# Tuning a minibinder against the archaeal UPF0147 protein DRN49_00640

The starting design is a 74-residue minibinder that lays its second and third helices against a mostly helical face of DRN49_00640, an archaeal UPF0147 protein. Everything said here about structures and binding comes from computation, with nothing measured.

Target: MVEDLSPARGSSLEESSSQSWEEKRDKAVQILEAVANDVGTPRNIRRAAKAAADELFNEKYTPAVRAANAIEMIEEIINDPNMPVFTRTQLWMAISILETIRSMPT

Starting binder: LEFLVERLERFFREEIGGFGLDQTARVAIRFLRRYIRKLERDPSLSREEIERRVEAKVEQIEEDFREMARQARQ

The predicted pose of the binder on its target:
């Protein structure tokens, strides 16, 4: 039986269920920086996305406060009528992740 | 304005359920309720204008979630 590189992935069930806030942060940052780097997205939206991503690394605040600040930055521009629908869906996903961080006990 | 929140909740239940978007839908409902409270605190807005803005927001959210559901089917 050649199981040389067969991953035993199916037997590992303890991952992902308790993602750290840093893993959630990195997912949200990935989304926000993709928006910030999309030259087809209006400049004010790109700037807000970058500011929100940067806030998540602001060591002056707790992770929950960083998430709350980032959500506020995103909510200020999510109502922009010129925003493409795809971009707005990405921002909804980012807010959802950030709400999880904001709600974490610390 | 509760009828517009109920409209969006029905939309999520009937058109979006089953696409792995349940958490995001709950976030969107909380966002809509915050948006309503923000408008209700503005003394310059009539009730009719608040309803118009909230309805437009509901329509935008519905469009966004149809797009997310479409992407999830891929």
């Amino acid at each position: 039986m050649v199981e040389d590189l067969s991953p035993a992935r199916g037997s590992s069930l303890e991952e992902s269920s308790s993602q750290s806030w840093e893993e959630k942060r990195d997912k949200a940052v990935q989304i926000l920086e993709a928006v910030a780097n999309d030259v087809g997205t209006p400049r004010n939206i790109r700037r807000a996305a970058k500011a929100a991503a940067d806030e998540l690394f602001n060591e002056k605040y707790t992770p929950a406060v960083r998430a709350a600040n980032a959500i506020e930055m995103i909510e200020e521009i999510i109502n922009d009528p010129n925003m493409p629908v795809f971009t707005r869906t990405q921002l909804w996903m980012a807010i959802s992740i950030l709400e999880t961080i904001r709600s974490m006990p610390t | 304005l509760e009828f517009l929140v109920e409209r969006l909740e029905r939309f999520f239940r009937e058109e979006i359920g089953g696409f792995g978007l349940d958490q995001t839908a709950r976030v969107a409902i909380r966002f809509l309720r915050r948006y309503i409270r923000k408008l209700e605190r503005d003394p310059s807005l009539s009730r009719e204008e608040i309803e118009r803005r909230v309805e437009a927001k509901v329509e935008q959210i519905e469009e966004d979630f149809r797009e997310m559901a479409r992407q999830a089917r891929q």

Binder T24, A28, F31, I61, D64 and M68 gather around target W92. Along helix 2, Q23 hydrogen-bonds to target T100, and R34 forms salt bridges with target E75 and E99. Along helix 3, D64 pairs with target R88, while E67 lies against target V85 and T89. Mutations always refer to the binder.

## Helix 2 and the rim near target N79

What does R41→A, on helix 2, do?

Prediction: binding is essentially unchanged. Neither side chain keeps a steady hold on the target, and the starting design is retained.

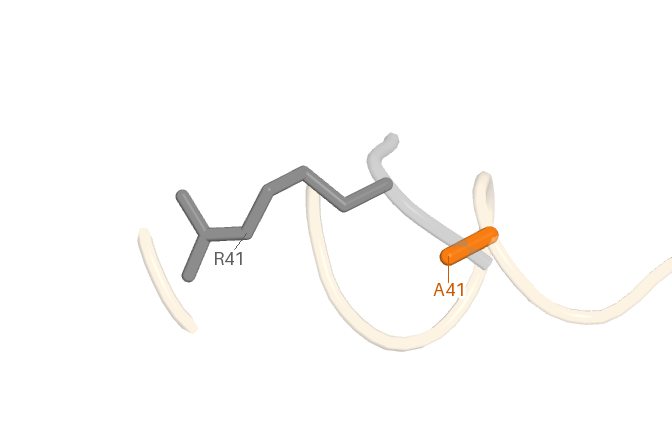
R41→A, with no target residue near enough to draw; close-ups show old side chains in gray, new ones in orange and target residues in blue. These views use one predicted model apiece and draw its polar contacts as dashes; the text follows the consensus of the predictions, so the two can differ.

How does K57→A, on helix 3, fare?

Prediction: computed binding goes up, making this the best design so far. Lysine's hydrogen bond to target N79 disappears, but binder F31 now reaches N79 and binder F65 meets target W92. Removing the long side chain may let the helices settle more snugly.

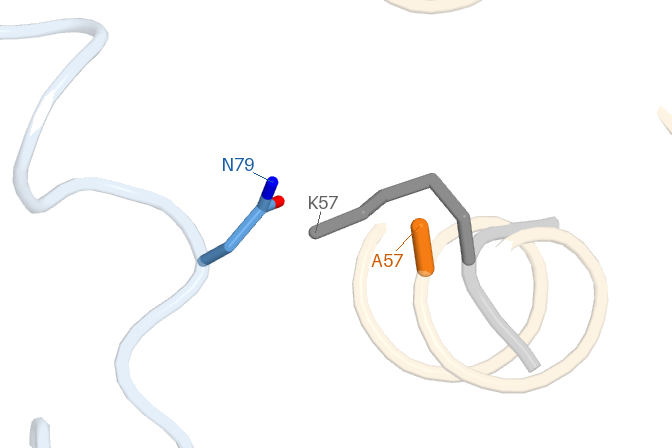
K57→A beside target N79.

## The surface around target R88, T89 and W92

What happens with M68→L, farther along helix 3?

Prediction: the modelled interface improves, and leucine is carried forward alongside A57. Methionine was touching target T89 and W92; leucine touches T89 and M93. It stays hydrophobic but is less flexible, which may suit this spot.

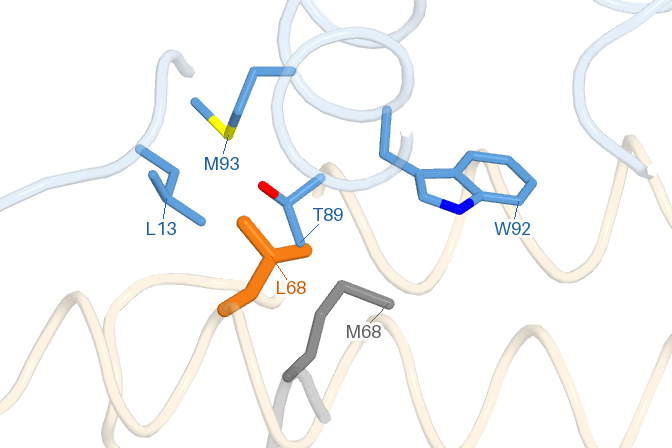
M68→L with target L13, T89, W92 and M93.

What about F31→W/D64→M/Q71→L, spanning both helices?

Prediction: affinity is far lower, and the mutations are dropped. The binder shifts position. W31 hydrogen-bonds to target N79, but M64 gives up aspartate's salt bridge to target R88 and hydrogen bond to target W92, while L71 loses glutamine's bond to target T89. The blame cannot be assigned to one mutation.

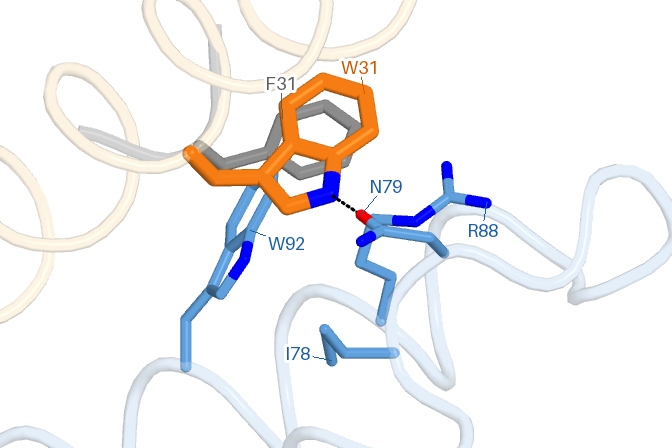
F31→W with target I78, N79, R88 and W92, the old binder superimposed on the new pose.

How does Q60→Y play out on helix 3?

Prediction: it is strongly deleterious, so glutamine stays. Q60 hydrogen-bonds to target N79, including its backbone, and leans on target R88. Tyrosine trades these for contact with target P81, suggesting that its ring fits poorly beside this loop.

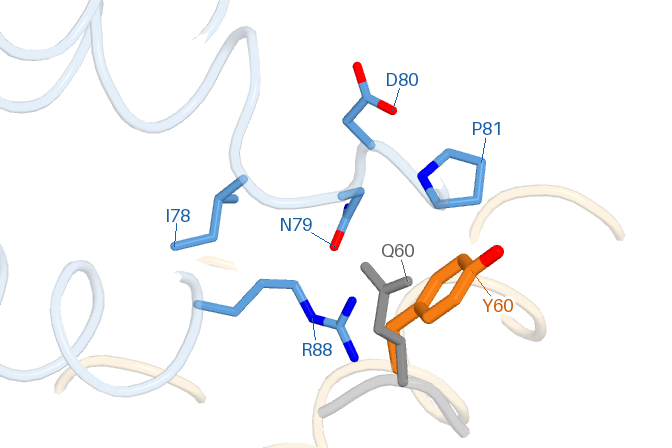
Q60→Y with target I78, N79, D80, P81 and R88.

What comes of E67→D, also on helix 3?

Prediction: computed binding falls sharply, and glutamate is kept. Aspartate has the same charge but is one methylene shorter, and it only grazes target V85 and T89, where glutamate rests. Reach seems to matter.

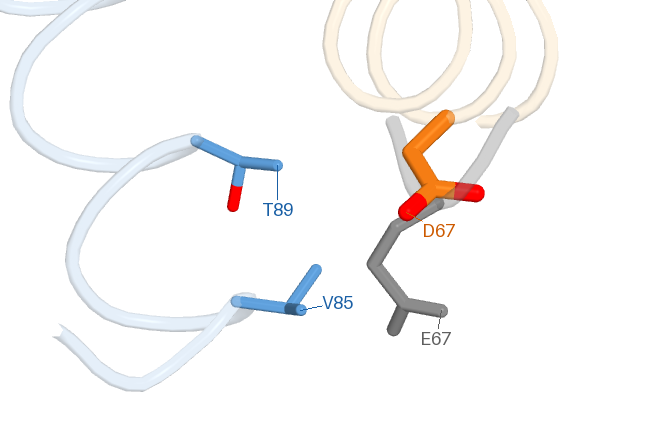
E67→D beside target V85 and T89.

And L68→F?

Prediction: binding is greatly reduced, so leucine remains. The variant cannot be placed reliably on the target. A rigid ring may be too bulky for leucine's space beside target T89 and M93, though there are no dependable contacts to confirm that.

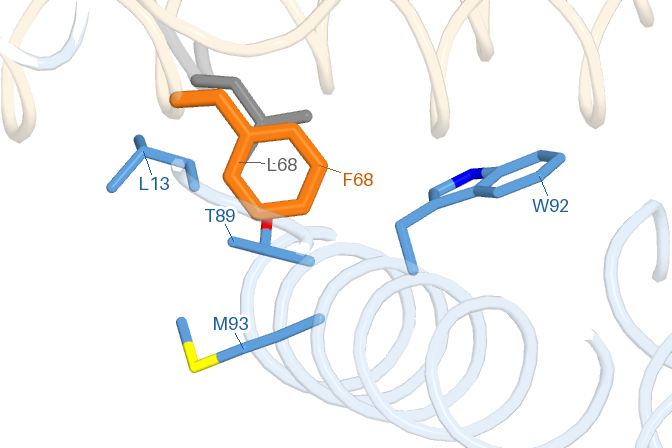
L68→F with target L13, T89, W92 and M93.

## The flank by target E75 and N79

What does G17→A/R34→K/Y35→F do, with one mutation in a loop and two on helix 2?

Prediction: affinity is higher, and all three join the best design so far. Lysine preserves arginine's salt bridge to target E75, position 35 still just brushes target N79, and position 17 has no stable contact either way. The contacts do not explain the gain or single out its source.

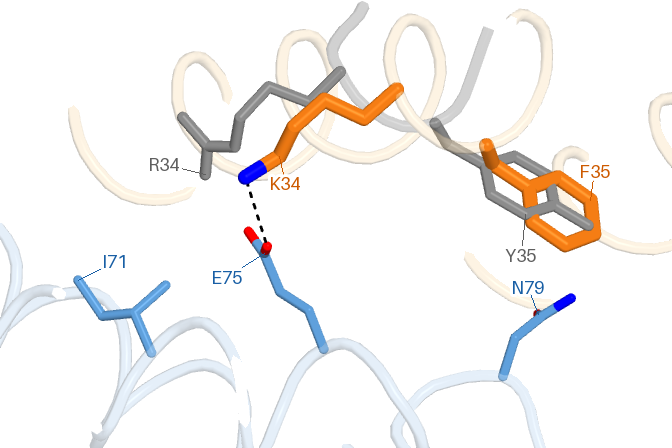
R34→K and Y35→F with target I71, E75 and N79.

How does F35→Q/A57→E/L68→F compare?

Prediction: the modelled interface deteriorates badly, and none is kept. Q35 remains marginal, E57 gains a salt bridge to target R88, and F68 adds contact with target F86 and Q90. Meanwhile, binder Q23 loses its hydrogen bonds to target S96 and T100. Phenylalanine is a suspect, given its earlier result alone, but its share here is uncertain.

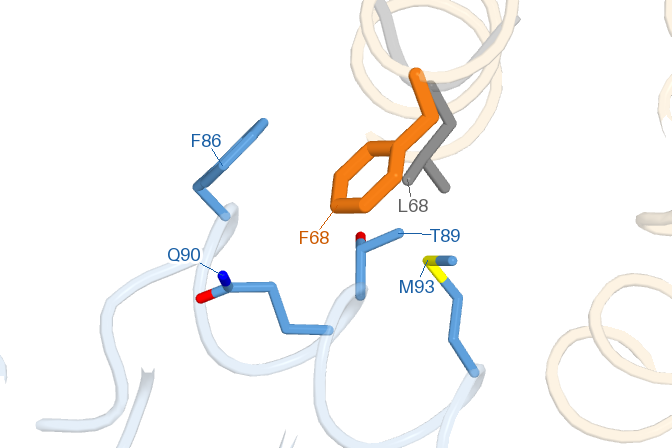
L68→F with target F86, T89, Q90 and M93, the old binder superimposed on the new pose.

## Target V85 to M93 and the binder's facing side

What is the effect of E63→A, on helix 3?

Prediction: computed binding goes down, so glutamate stays. E63 lies against target V85 and now also forms a salt bridge with target R88. Alanine does neither, which probably accounts for the decline.

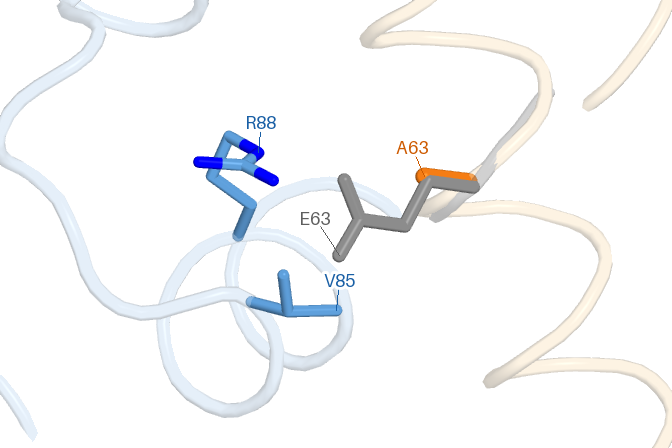
E63→A beside target V85 and R88.

How about F65→W, two residues along?

Prediction: affinity is lower, and phenylalanine is retained. Both rings touch target W92, but with tryptophan, binder T24 loses W92 and binder Q23 loses its bonds to target S96 and T100. The larger ring may nudge helix 2 out of place.

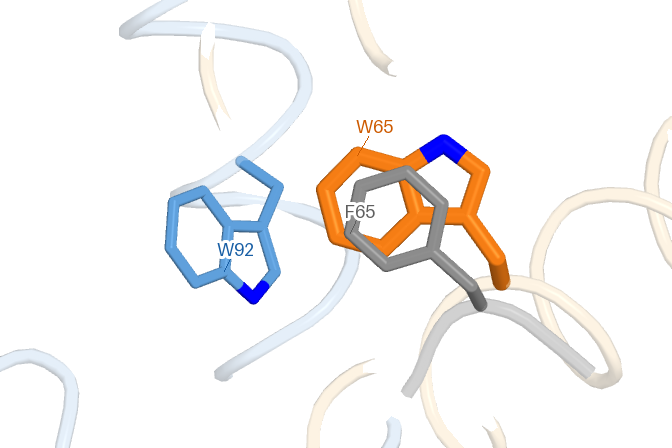
F65→W beside target W92.

What follows from L21→N, in the loop before helix 2?

Prediction: binding is much reduced, and the mutation is discarded. Leucine only skims target M93, and asparagine has no lasting contact. Yet binder T24 lets go of target W92 and S96, and binder Q71 of target T89. Leucine may help position the helices indirectly.

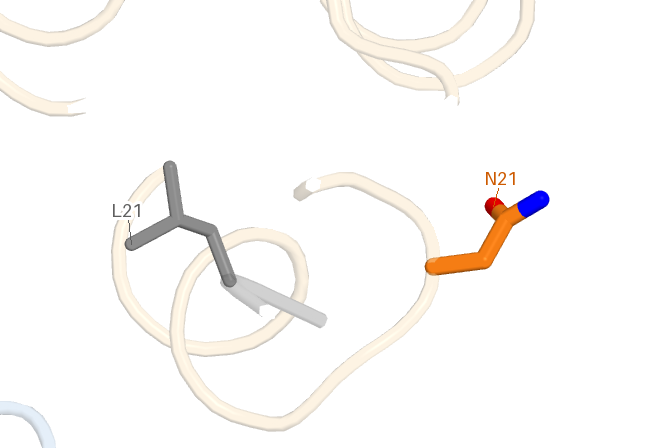
L21→N, with the old binder superimposed on the new pose and no target residue near enough to draw.

What does Q60→S do?

Prediction: it is about neutral, leaving the best design so far as it is. Serine largely gives up glutamine's contact with target R88. Taken with the tyrosine variant, this suggests that avoiding bulk matters more here than glutamine's own contacts.

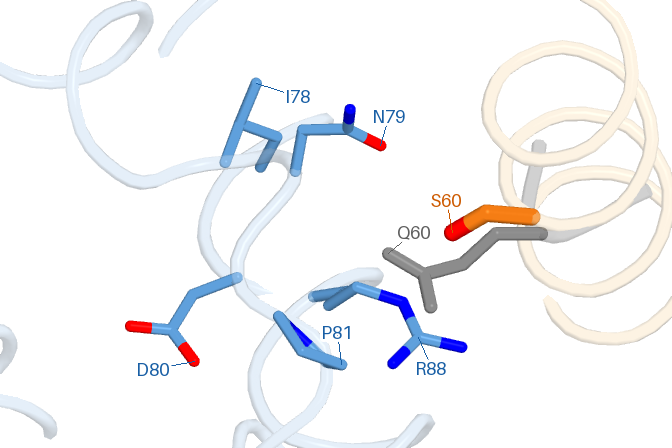
Q60→S with target I78, N79, D80, P81 and R88.

Where does F65→T lead?

Prediction: affinity is much lower, so F65 stays. No trustworthy bound arrangement emerges. Threonine is small, polar and less suited to helices, so it may undermine the packing at target W92 or the binder's own fold.

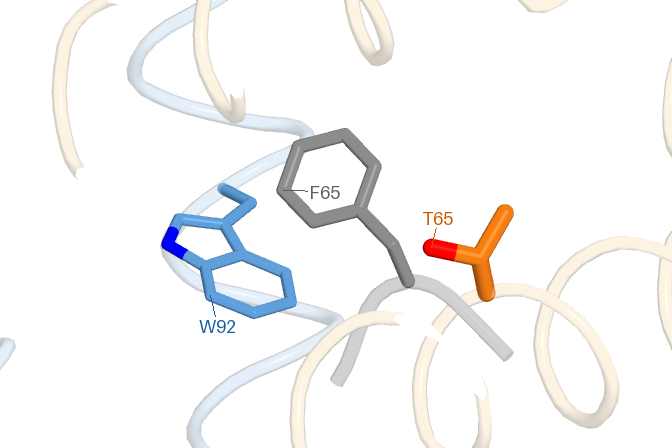
F65→T beside target W92.

How does E67→D fare now that the binder carries A17, K34 and F35?

Prediction: it is again strongly deleterious and is not adopted. Aspartate touches target T89 but misses V85, and binder Q71 loses its hydrogen bond to T89. Both results point to a need for glutamate's length.

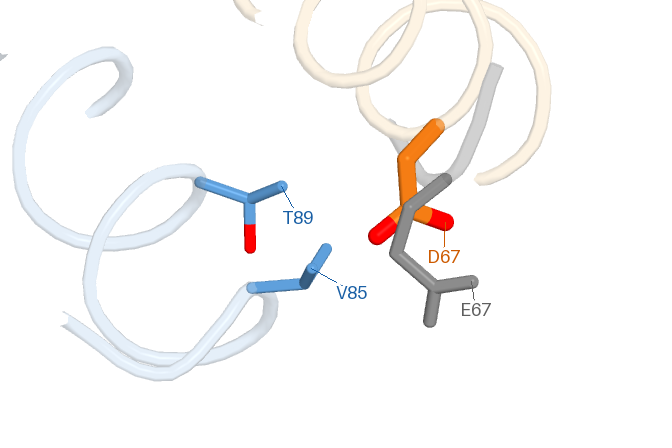
E67→D beside target V85 and T89.

What about D64→Q on its own?

Prediction: computed binding drops steeply, and aspartate remains. The variant's placement is too uncertain to read contacts from. Glutamine is longer and uncharged, so it cannot reproduce the salt bridge to target R88 and may misalign the hydrogen bond to target W92. The earlier variant containing M64 is consistent with this.

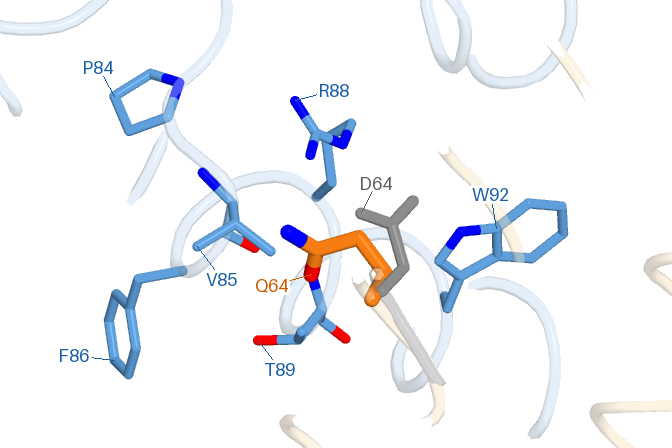
D64→Q with target P84, V85, F86, R88, T89 and W92, the variant superimposed on the earlier design's pose.

## The charged edge at target E99 and R102

What happens with R30→I, on helix 2?

Prediction: binding is about the same, and arginine stays. R30 forms a salt bridge with target E99 but also sits near the positive target R102. Isoleucine removes both the attraction and the repulsion, which may roughly cancel.

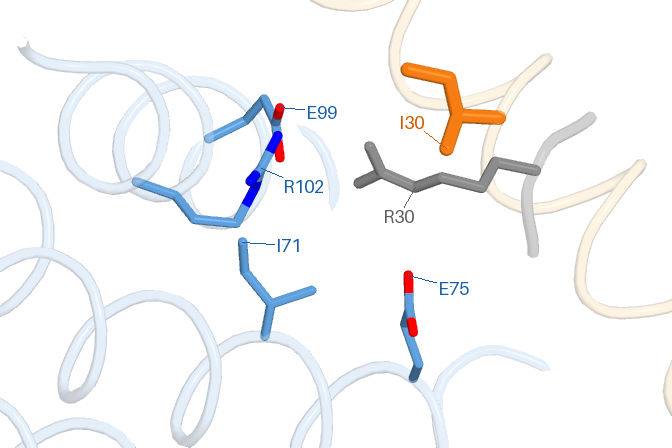
R30→I with target I71, E75, E99 and R102.

## What this target wants

The best design overall carries G17→A/R34→K/Y35→F/K57→A/M68→L. Its predicted binding is far better than the starting design's, and its interface is modelled with confidence.

Final binder: LEFLVERLERFFREEIAGFGLDQTARVAIRFLRKFIRKLERDPSLSREEIERRVEAAVEQIEEDFRELARQARQ

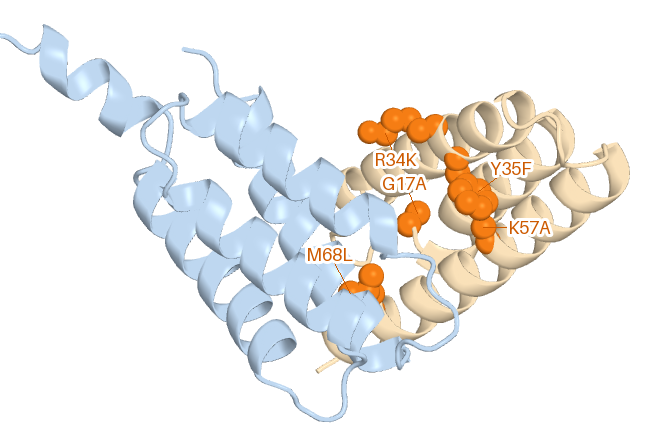
The final complex, with the target in pale blue, the binder in pale orange and side chains that differ from the start as orange spheres.

The predictions favor a closely fitted surround for target W92, built from binder T24, A28, F31, I61, D64 and F65. Position 65 does best with phenylalanine, rather than tryptophan or threonine. Position 68 prefers leucine against target T89 and M93.

They also favor acids of particular lengths on helix 3: aspartate at 64 for target R88 and W92, glutamate at 63 for target R88 and V85, and glutamate at 67 to reach target V85 and T89. Binder Q23, K34 and Q71 supply polar links to target T100, E75 and T89 respectively, though none is tested alone.

At the margins, the models prefer alanine to lysine at 57 and tolerate the substitutions tried at 30 and 41, as well as serine at 60. They argue against bulky rings at 60 and 68, removing the charge at 63 or 64, shortening 67, and replacing the loop's L21 with asparagine.